# Reshaping a nanobody's interface with a Chengkuizengella protein

The target is a helix-turn-helix conjugative transposon-like domain-containing protein from Chengkuizengella.

Target sequence, possibly a single domain: MQKEGNSNHTSEDRYFLTLVEKAKTGDKESMNEILQLFEEDILKLIKYIPMPREDANQALITEFLSLILEEPKKN

Starting nanobody, numbered sequentially along the chain: EVQLVESGGGLVQAGESLRLSCAASGSTSFIFSTGWYRQPPGKQREGVAAITFAGSTLYAESVKGRFAISKANAKNTVYLQMNSLRPEDTAVYYCKVDRFSREYWGQGTQVTVSS

Structure prediction before any mutation:
């Protein structure tokens, strides 16, 4: 596994990574905060580019969660 | 924070094409989506197209089939290919990044389509 240059993370990145690490251990509060962030991002996105709500929630949340919760970032 | 630099706007005739670019720099990890939004003269800002980090694309109905959004992950750049331009596509086009429930906007690039 190649290094991604994680040393350049901001304090926001570090906080988010902490939430992800806690959520992976089963912390429900951290998972809820992550889900709120995604829901807010989805709402901002679909506010201006309408799409069926079911498609937005199911596809976008699932894709984002599976990538961030499995590995930090990978090609 | 995230800094966005748009390019590719200009004056063209109806039926012609333009390609807009949005280059992101700064804190670009964990970007949820990058999109293009436009504000026509005297109207509210409206969404045009967006692409998520996983590659899913969304388009406003008015541009489907004419516009195509894509990204070059190695360059942190998102493109909007605008074909078959019409006078009603005239607007200031803004790039927006959604990251950690925050919106980051570029300064905008003018697209003017004359008949």
């Amino acid at each position: 596994m190649q290094k991604e240059g994680n040393s350049n993370h901001t304090s926001e990145d570090r906080y988010f990574l902490t939430l992800v690490e806690k959520a992976k251990t089963g912390d429900k509060e951290s998972m809820n905060e992550i889900l709120q962030l995604f829901e807010e991002d989805i709402l901002k996105l679909i506010k201006y580019i309408p799409m069926p709500r079911e498609d937005a929630n199911q596809a976008l949340i699932t894709e984002f969660l599976s990538l961030i919760l499995e590995e930090p970032k990978k090609n | 924070e995230v800094q966005l630099v748009e390019s590719g706007g200009g004056l063209v005739q109806a039926g012609e094409s333009l390609r807009l670019s949005c280059a992101a720099s700064g804190s670009t990890s964990f970007i949820f989506s990058t999109g293009w939004y436009r504000q026509p003269p005297g109207k509210q800002r409206e969404g045009v197209a967006a692409i998520t980090f996983a590659g899913s694309t969304l388009y406003a109905e008015s541009v489907k089939g004419r516009f195509a959004i894509s990204k070059a992950n190695a360059k942190n750049t998102v493109y909007l290919q605008m074909n078959s331009l019409r006078p009603e596509d005239t607007a200031v086009y803004y790039c927006k990044v959604d990251r950690f429930s925050r919106e980051y906007w570029g300064q905008g690039t003018q697209v003017t389509v004359s008949s």

All structures and binding outcomes here are computed predictions, and none has been checked by experiment.

## The CDR1 loop

The binder mutation S29I is predicted to be unfavorable for binding. S29 only grazes target H9 and D13, and with isoleucine there the binder cannot be placed reliably. A branched hydrocarbon may suit these polar neighbors less well than serine does. The starting design remains the current lead.

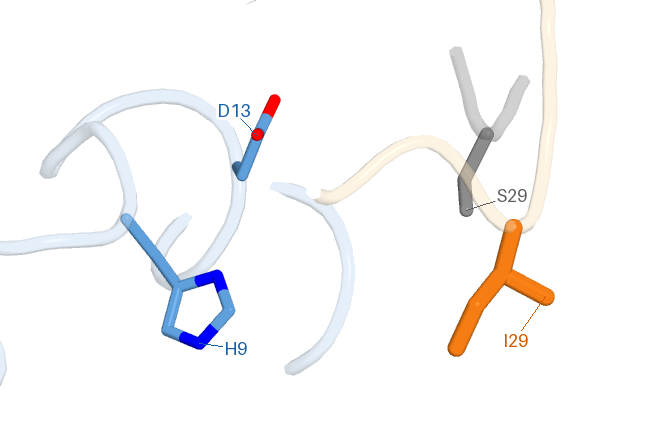
S29I beside target H9 and D13, with the old side chain in gray, the new one in orange and target residues in blue. Dashes in these pictures mark polar contacts in a single prediction; some don't hold up in repeat predictions, and the text doesn't count them.

Following I31R, the binder is expected to hold the target far less tightly. I31 has no consistent contact with the target, yet the variant has no dependable binding mode. The contacts do not explain this, though isoleucine may help shape the loop.

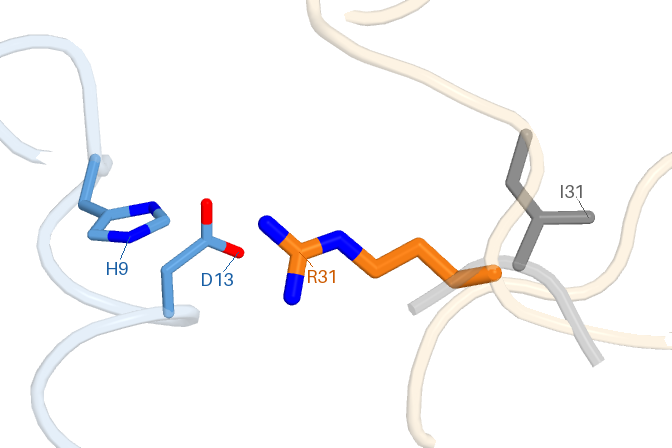
I31R overlaid on the earlier pose, with target H9 and D13.

Carrying S33D, the binder forms a much weaker predicted interaction than the current lead. S33 brushes target L45, while the aspartate variant finds no convincing placement. A carboxylate beside leucine probably gives up water without gaining a partner.

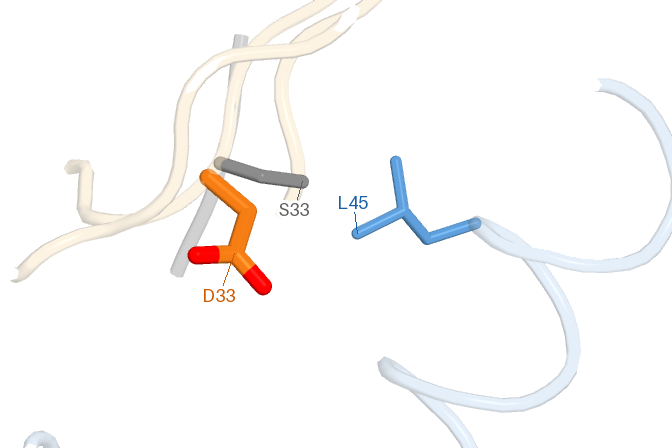
S33D overlaid on the earlier pose, with target L45.

## Around target D13, L45 and Y48

If R99K is applied to CDR3, predicted binding goes up. R99 forms salt bridges with target E12 and D13, whereas lysine keeps only the one to D13. The contacts alone do not account for the gain, but the slimmer cation may fit this acidic patch more easily. This variant becomes the current lead.

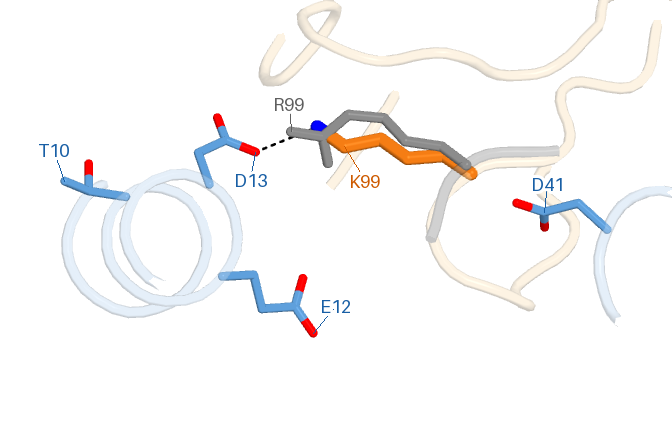
R99K with target T10, E12, D13 and D41.

In models of the complex, the S33T variant binds more favorably than the current lead. S33 now rests against target L45, which threonine touches only lightly. Elsewhere, the backbone of binder F100 gains a hydrogen bond to target D41, so the benefit may be indirect. Unlike aspartate, threonine keeps the position uncharged. S33T is carried forward with R99K.

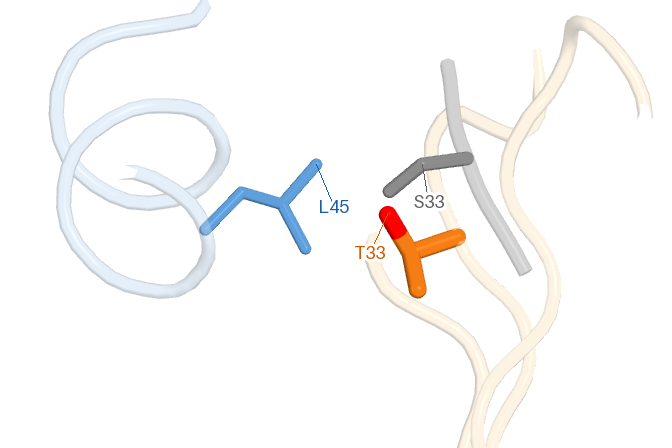
S33T beside target L45.

L58R, in CDR2, is predicted to be roughly neutral for binding. L58 lies against target Y48, while arginine leans on target M51 and hydrogen-bonds to the backbone of target D55. The binder shifts: its F32 and A54 gain contacts with target E63, and its G47 pairs backbones with target Y48. Possibly offsetting this, binder F53 loses its packing against target E63 and F64, and binder F100 leaves target F38. The current lead keeps leucine.

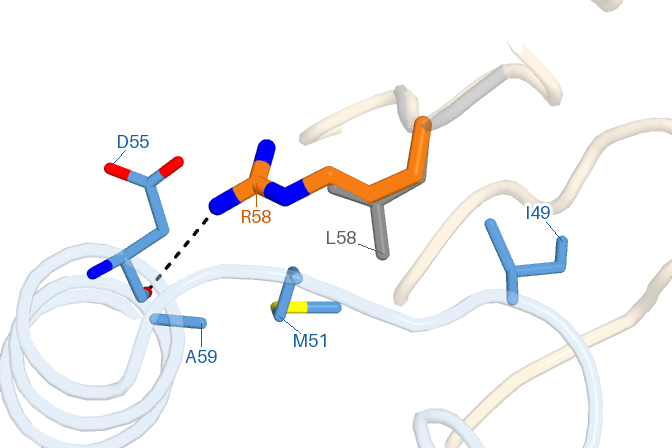
L58R with the old binder overlaid on the new pose, showing target I49, M51, D55 and A59.

## The CDR3 loop

Following S101R, the binder is expected to bind far less tightly. S101 hydrogen-bonds to the backbone of target L37, E39 and E40, and its own backbone bonds to target L37 and D41. The arginine variant has no reliable placement, probably because this close-fitting network calls for a small hydroxyl side chain.

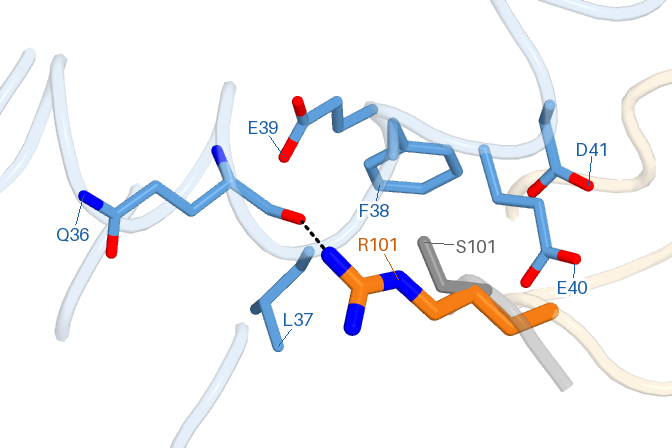
S101R with target residues Q36 through D41.

Carrying F100M, the binder has a weaker modelled interaction than the current lead. F100 nestles among target E12, D13, F16, L37 and F38. Methionine keeps the backbone hydrogen bond to target D41 but packs against only F16 and F38. Binder F30 also loses target H9 and D13, although binder F53 gains target L60. A flexible chain seems to fill this site less fully than a broad ring.

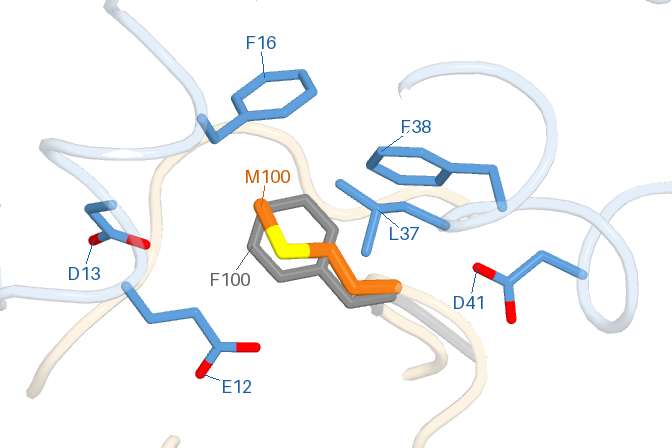
F100M with target E12, D13, F16, L37, F38 and D41.

If R102Y is applied, computed binding drops sharply. R102 forms a salt bridge with target E12, which neutral tyrosine cannot reproduce, and the variant yields no trustworthy complex. Positive charge near this acidic stretch appears valuable, and the current lead retains it.

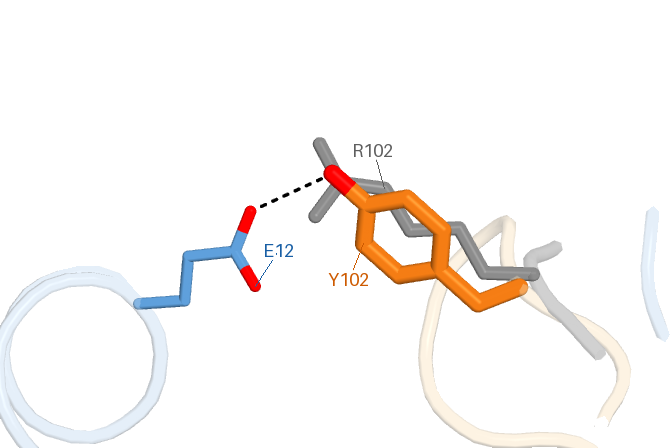
R102Y beside target E12.

## The aromatic residues of CDR2 and CDR3

In the modelled complex, the F53W variant binds less favorably than the current lead. F53, in CDR2, sits against a target helix at E63, F64 and L67. Tryptophan keeps F64 and L67 but trades E63 for I68, suggesting that the larger ring seats differently and less well.

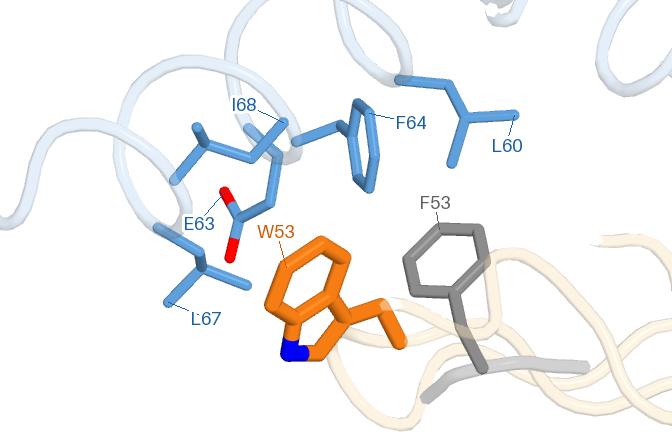
F53W with target L60, E63, F64, L67 and I68.

F53Y is about neutral for predicted binding. Tyrosine stays against target L67, leaves F64, and hydrogen-bonds to target E70 and, through its backbone, E63. As the binder shifts, its A54 and S101 gain hydrogen bonds to target E63 and E40, respectively. However, binder F30 loses target H9, and binder F100 loses target F38 and D41. The gains and losses appear to cancel, and phenylalanine stays.

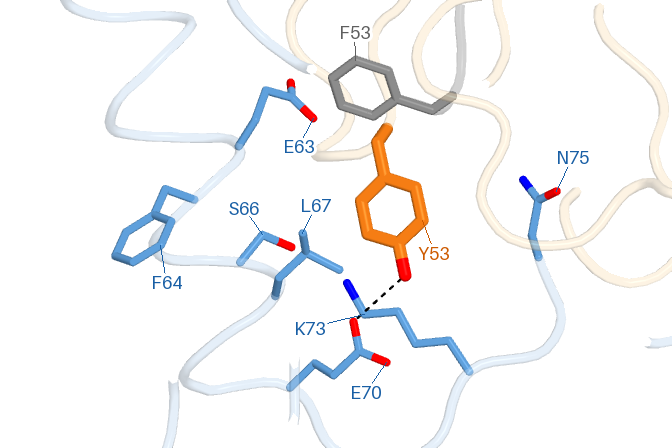
F53Y with target residues including E63, F64, L67 and E70.

Following F100G, the binder is predicted to grip the target far less tightly. Glycine removes the CDR3 ring that spans the target helices bearing F16 and F38, and no dependable binding mode remains. Together with the milder loss for methionine, this suggests that filling the site matters. Glycine may also loosen the loop.

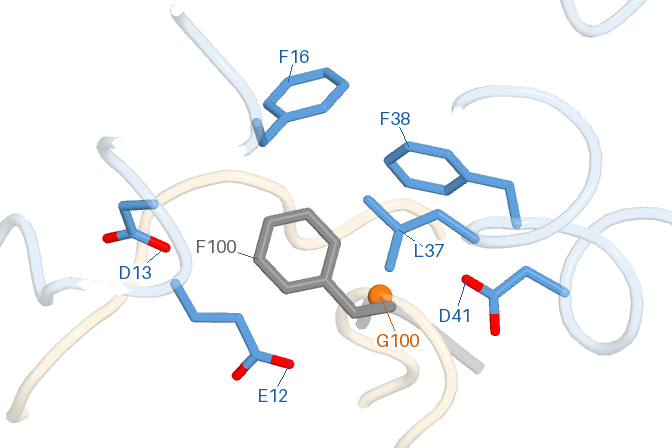
F100G overlaid on the earlier pose, with target E12, D13, F16, L37, F38 and D41.

## CDR2 and CDR3 along the target helices

Carrying L58I, the binder forms a stronger predicted interaction than the current lead. Both side chains lie against target Y48, but binder F53 now also reaches target L60. Isoleucine branches closer to the backbone, which may settle CDR2 more snugly. L58I joins R99K and S33T in the current lead.

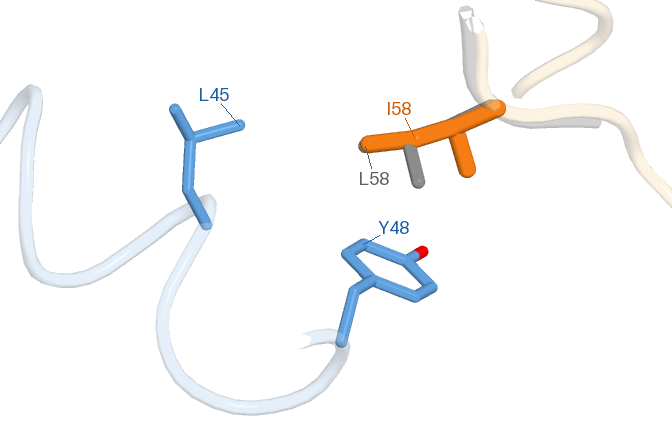
L58I with target L45 and Y48.

If F53L is applied, predicted binding falls steeply. F53 now covers target L60, E63, F64 and L67, whereas leucine reaches only F64 and L67. Binder F30 also loses target H9 and I68. Binder K96 moves away from the like charge of target K44, apparently too little to compensate. Set beside tryptophan and tyrosine, leucine suggests that this site prefers a single aromatic ring.

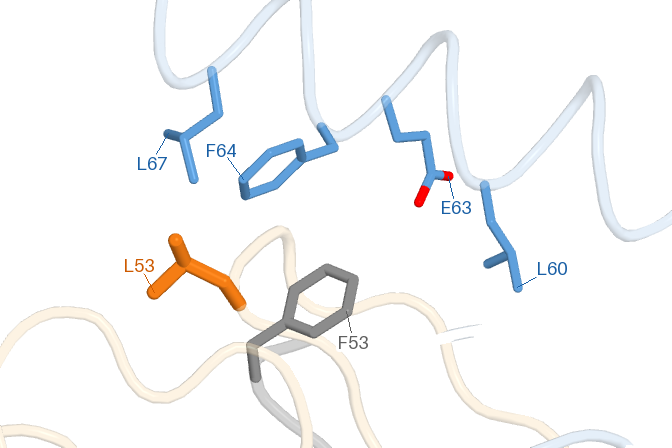
F53L with target L60, E63, F64 and L67.

In models of the complex, the I58K variant binds far less favorably than the current lead. Lysine gives up the packing against target Y48 without finding a lasting partner, and binder F53 loses target L60. Arginine may have been tolerated here because it found substitute contacts, which lysine does not.

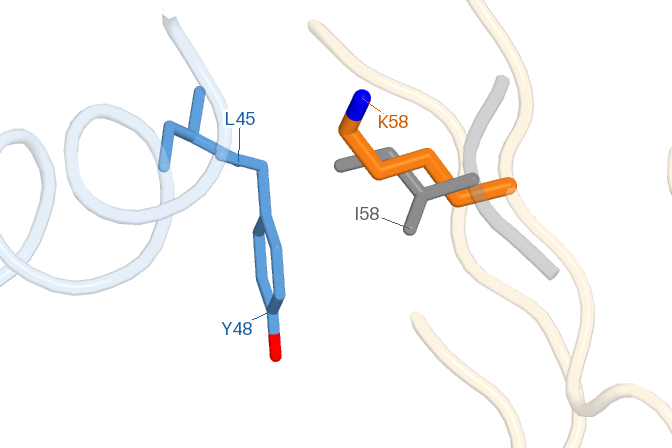
I58K with target L45 and Y48.

S101D is predicted to be strongly unfavorable for binding. Serine hydrogen-bonds to the backbone of target L37, E39 and E40, while the aspartate variant cannot be placed with confidence. A carboxylate cannot donate hydrogen bonds as a hydroxyl does, and target E40 and D41 probably repel it. Since arginine also fares badly, the site seems to need a small, neutral residue.

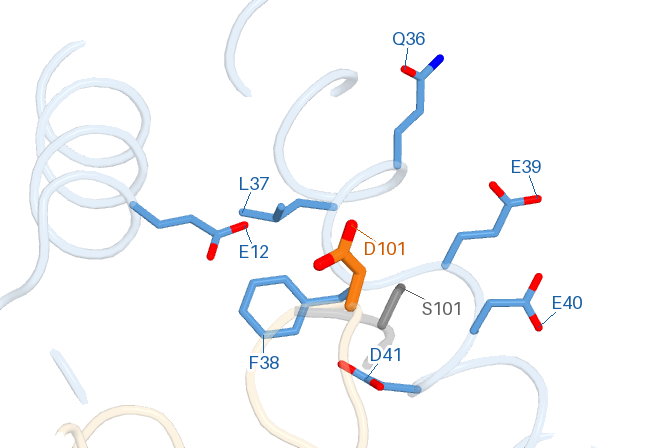
S101D overlaid on the earlier pose, with target E12 and Q36 through D41.

## The interface as a whole

The best design carries S33T+L58I+R99K. It is predicted to bind far better than the starting nanobody, with moderate confidence in the modelled interface.

Final sequence: EVQLVESGGGLVQAGESLRLSCAASGSTSFIFTTGWYRQPPGKQREGVAAITFAGSTIYAESVKGRFAISKANAKNTVYLQMNSLRPEDTAVYYCKVDKFSREYWGQGTQVTVSS

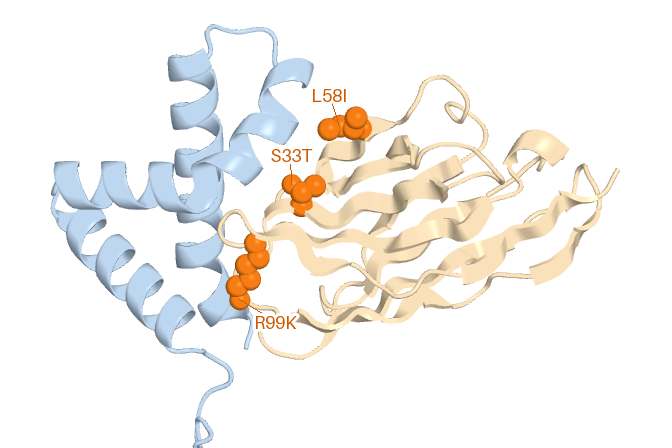
The final complex, with the target in pale blue, the binder in pale orange and the S33T+L58I+R99K side chains as orange spheres.

The predictions favor a binder that lays aromatic rings against the target's helices. Binder F100 spans target F16 and F38, and binder F53 covers target L60, E63, F64 and L67. Phenylalanine suits both positions, with tyrosine comparable at 53. Binder F30 packs around target F16 and L17, and binder F32 around target I42, L45 and F64, though neither position is tested by mutation.

In CDR3, the models prefer serine at 101 for hydrogen bonds to the target backbone, and lysine at 99 opposite target D13. They also prefer arginine to tyrosine at 102, although its salt bridge to target E12 is not among the final contacts. Elsewhere on the binder, they favor threonine at 33 near target L45, isoleucine at 58 against target Y48, and the original S29 and I31.

The changes to avoid, by these predictions, are removing the ring at binder position 53 or 100, enlarging it at 53, and placing a charge without a partner at 31, 33, 58 or 101. Each predicted gain comes from a conservative mutation that keeps a side chain's chemistry and adjusts its shape.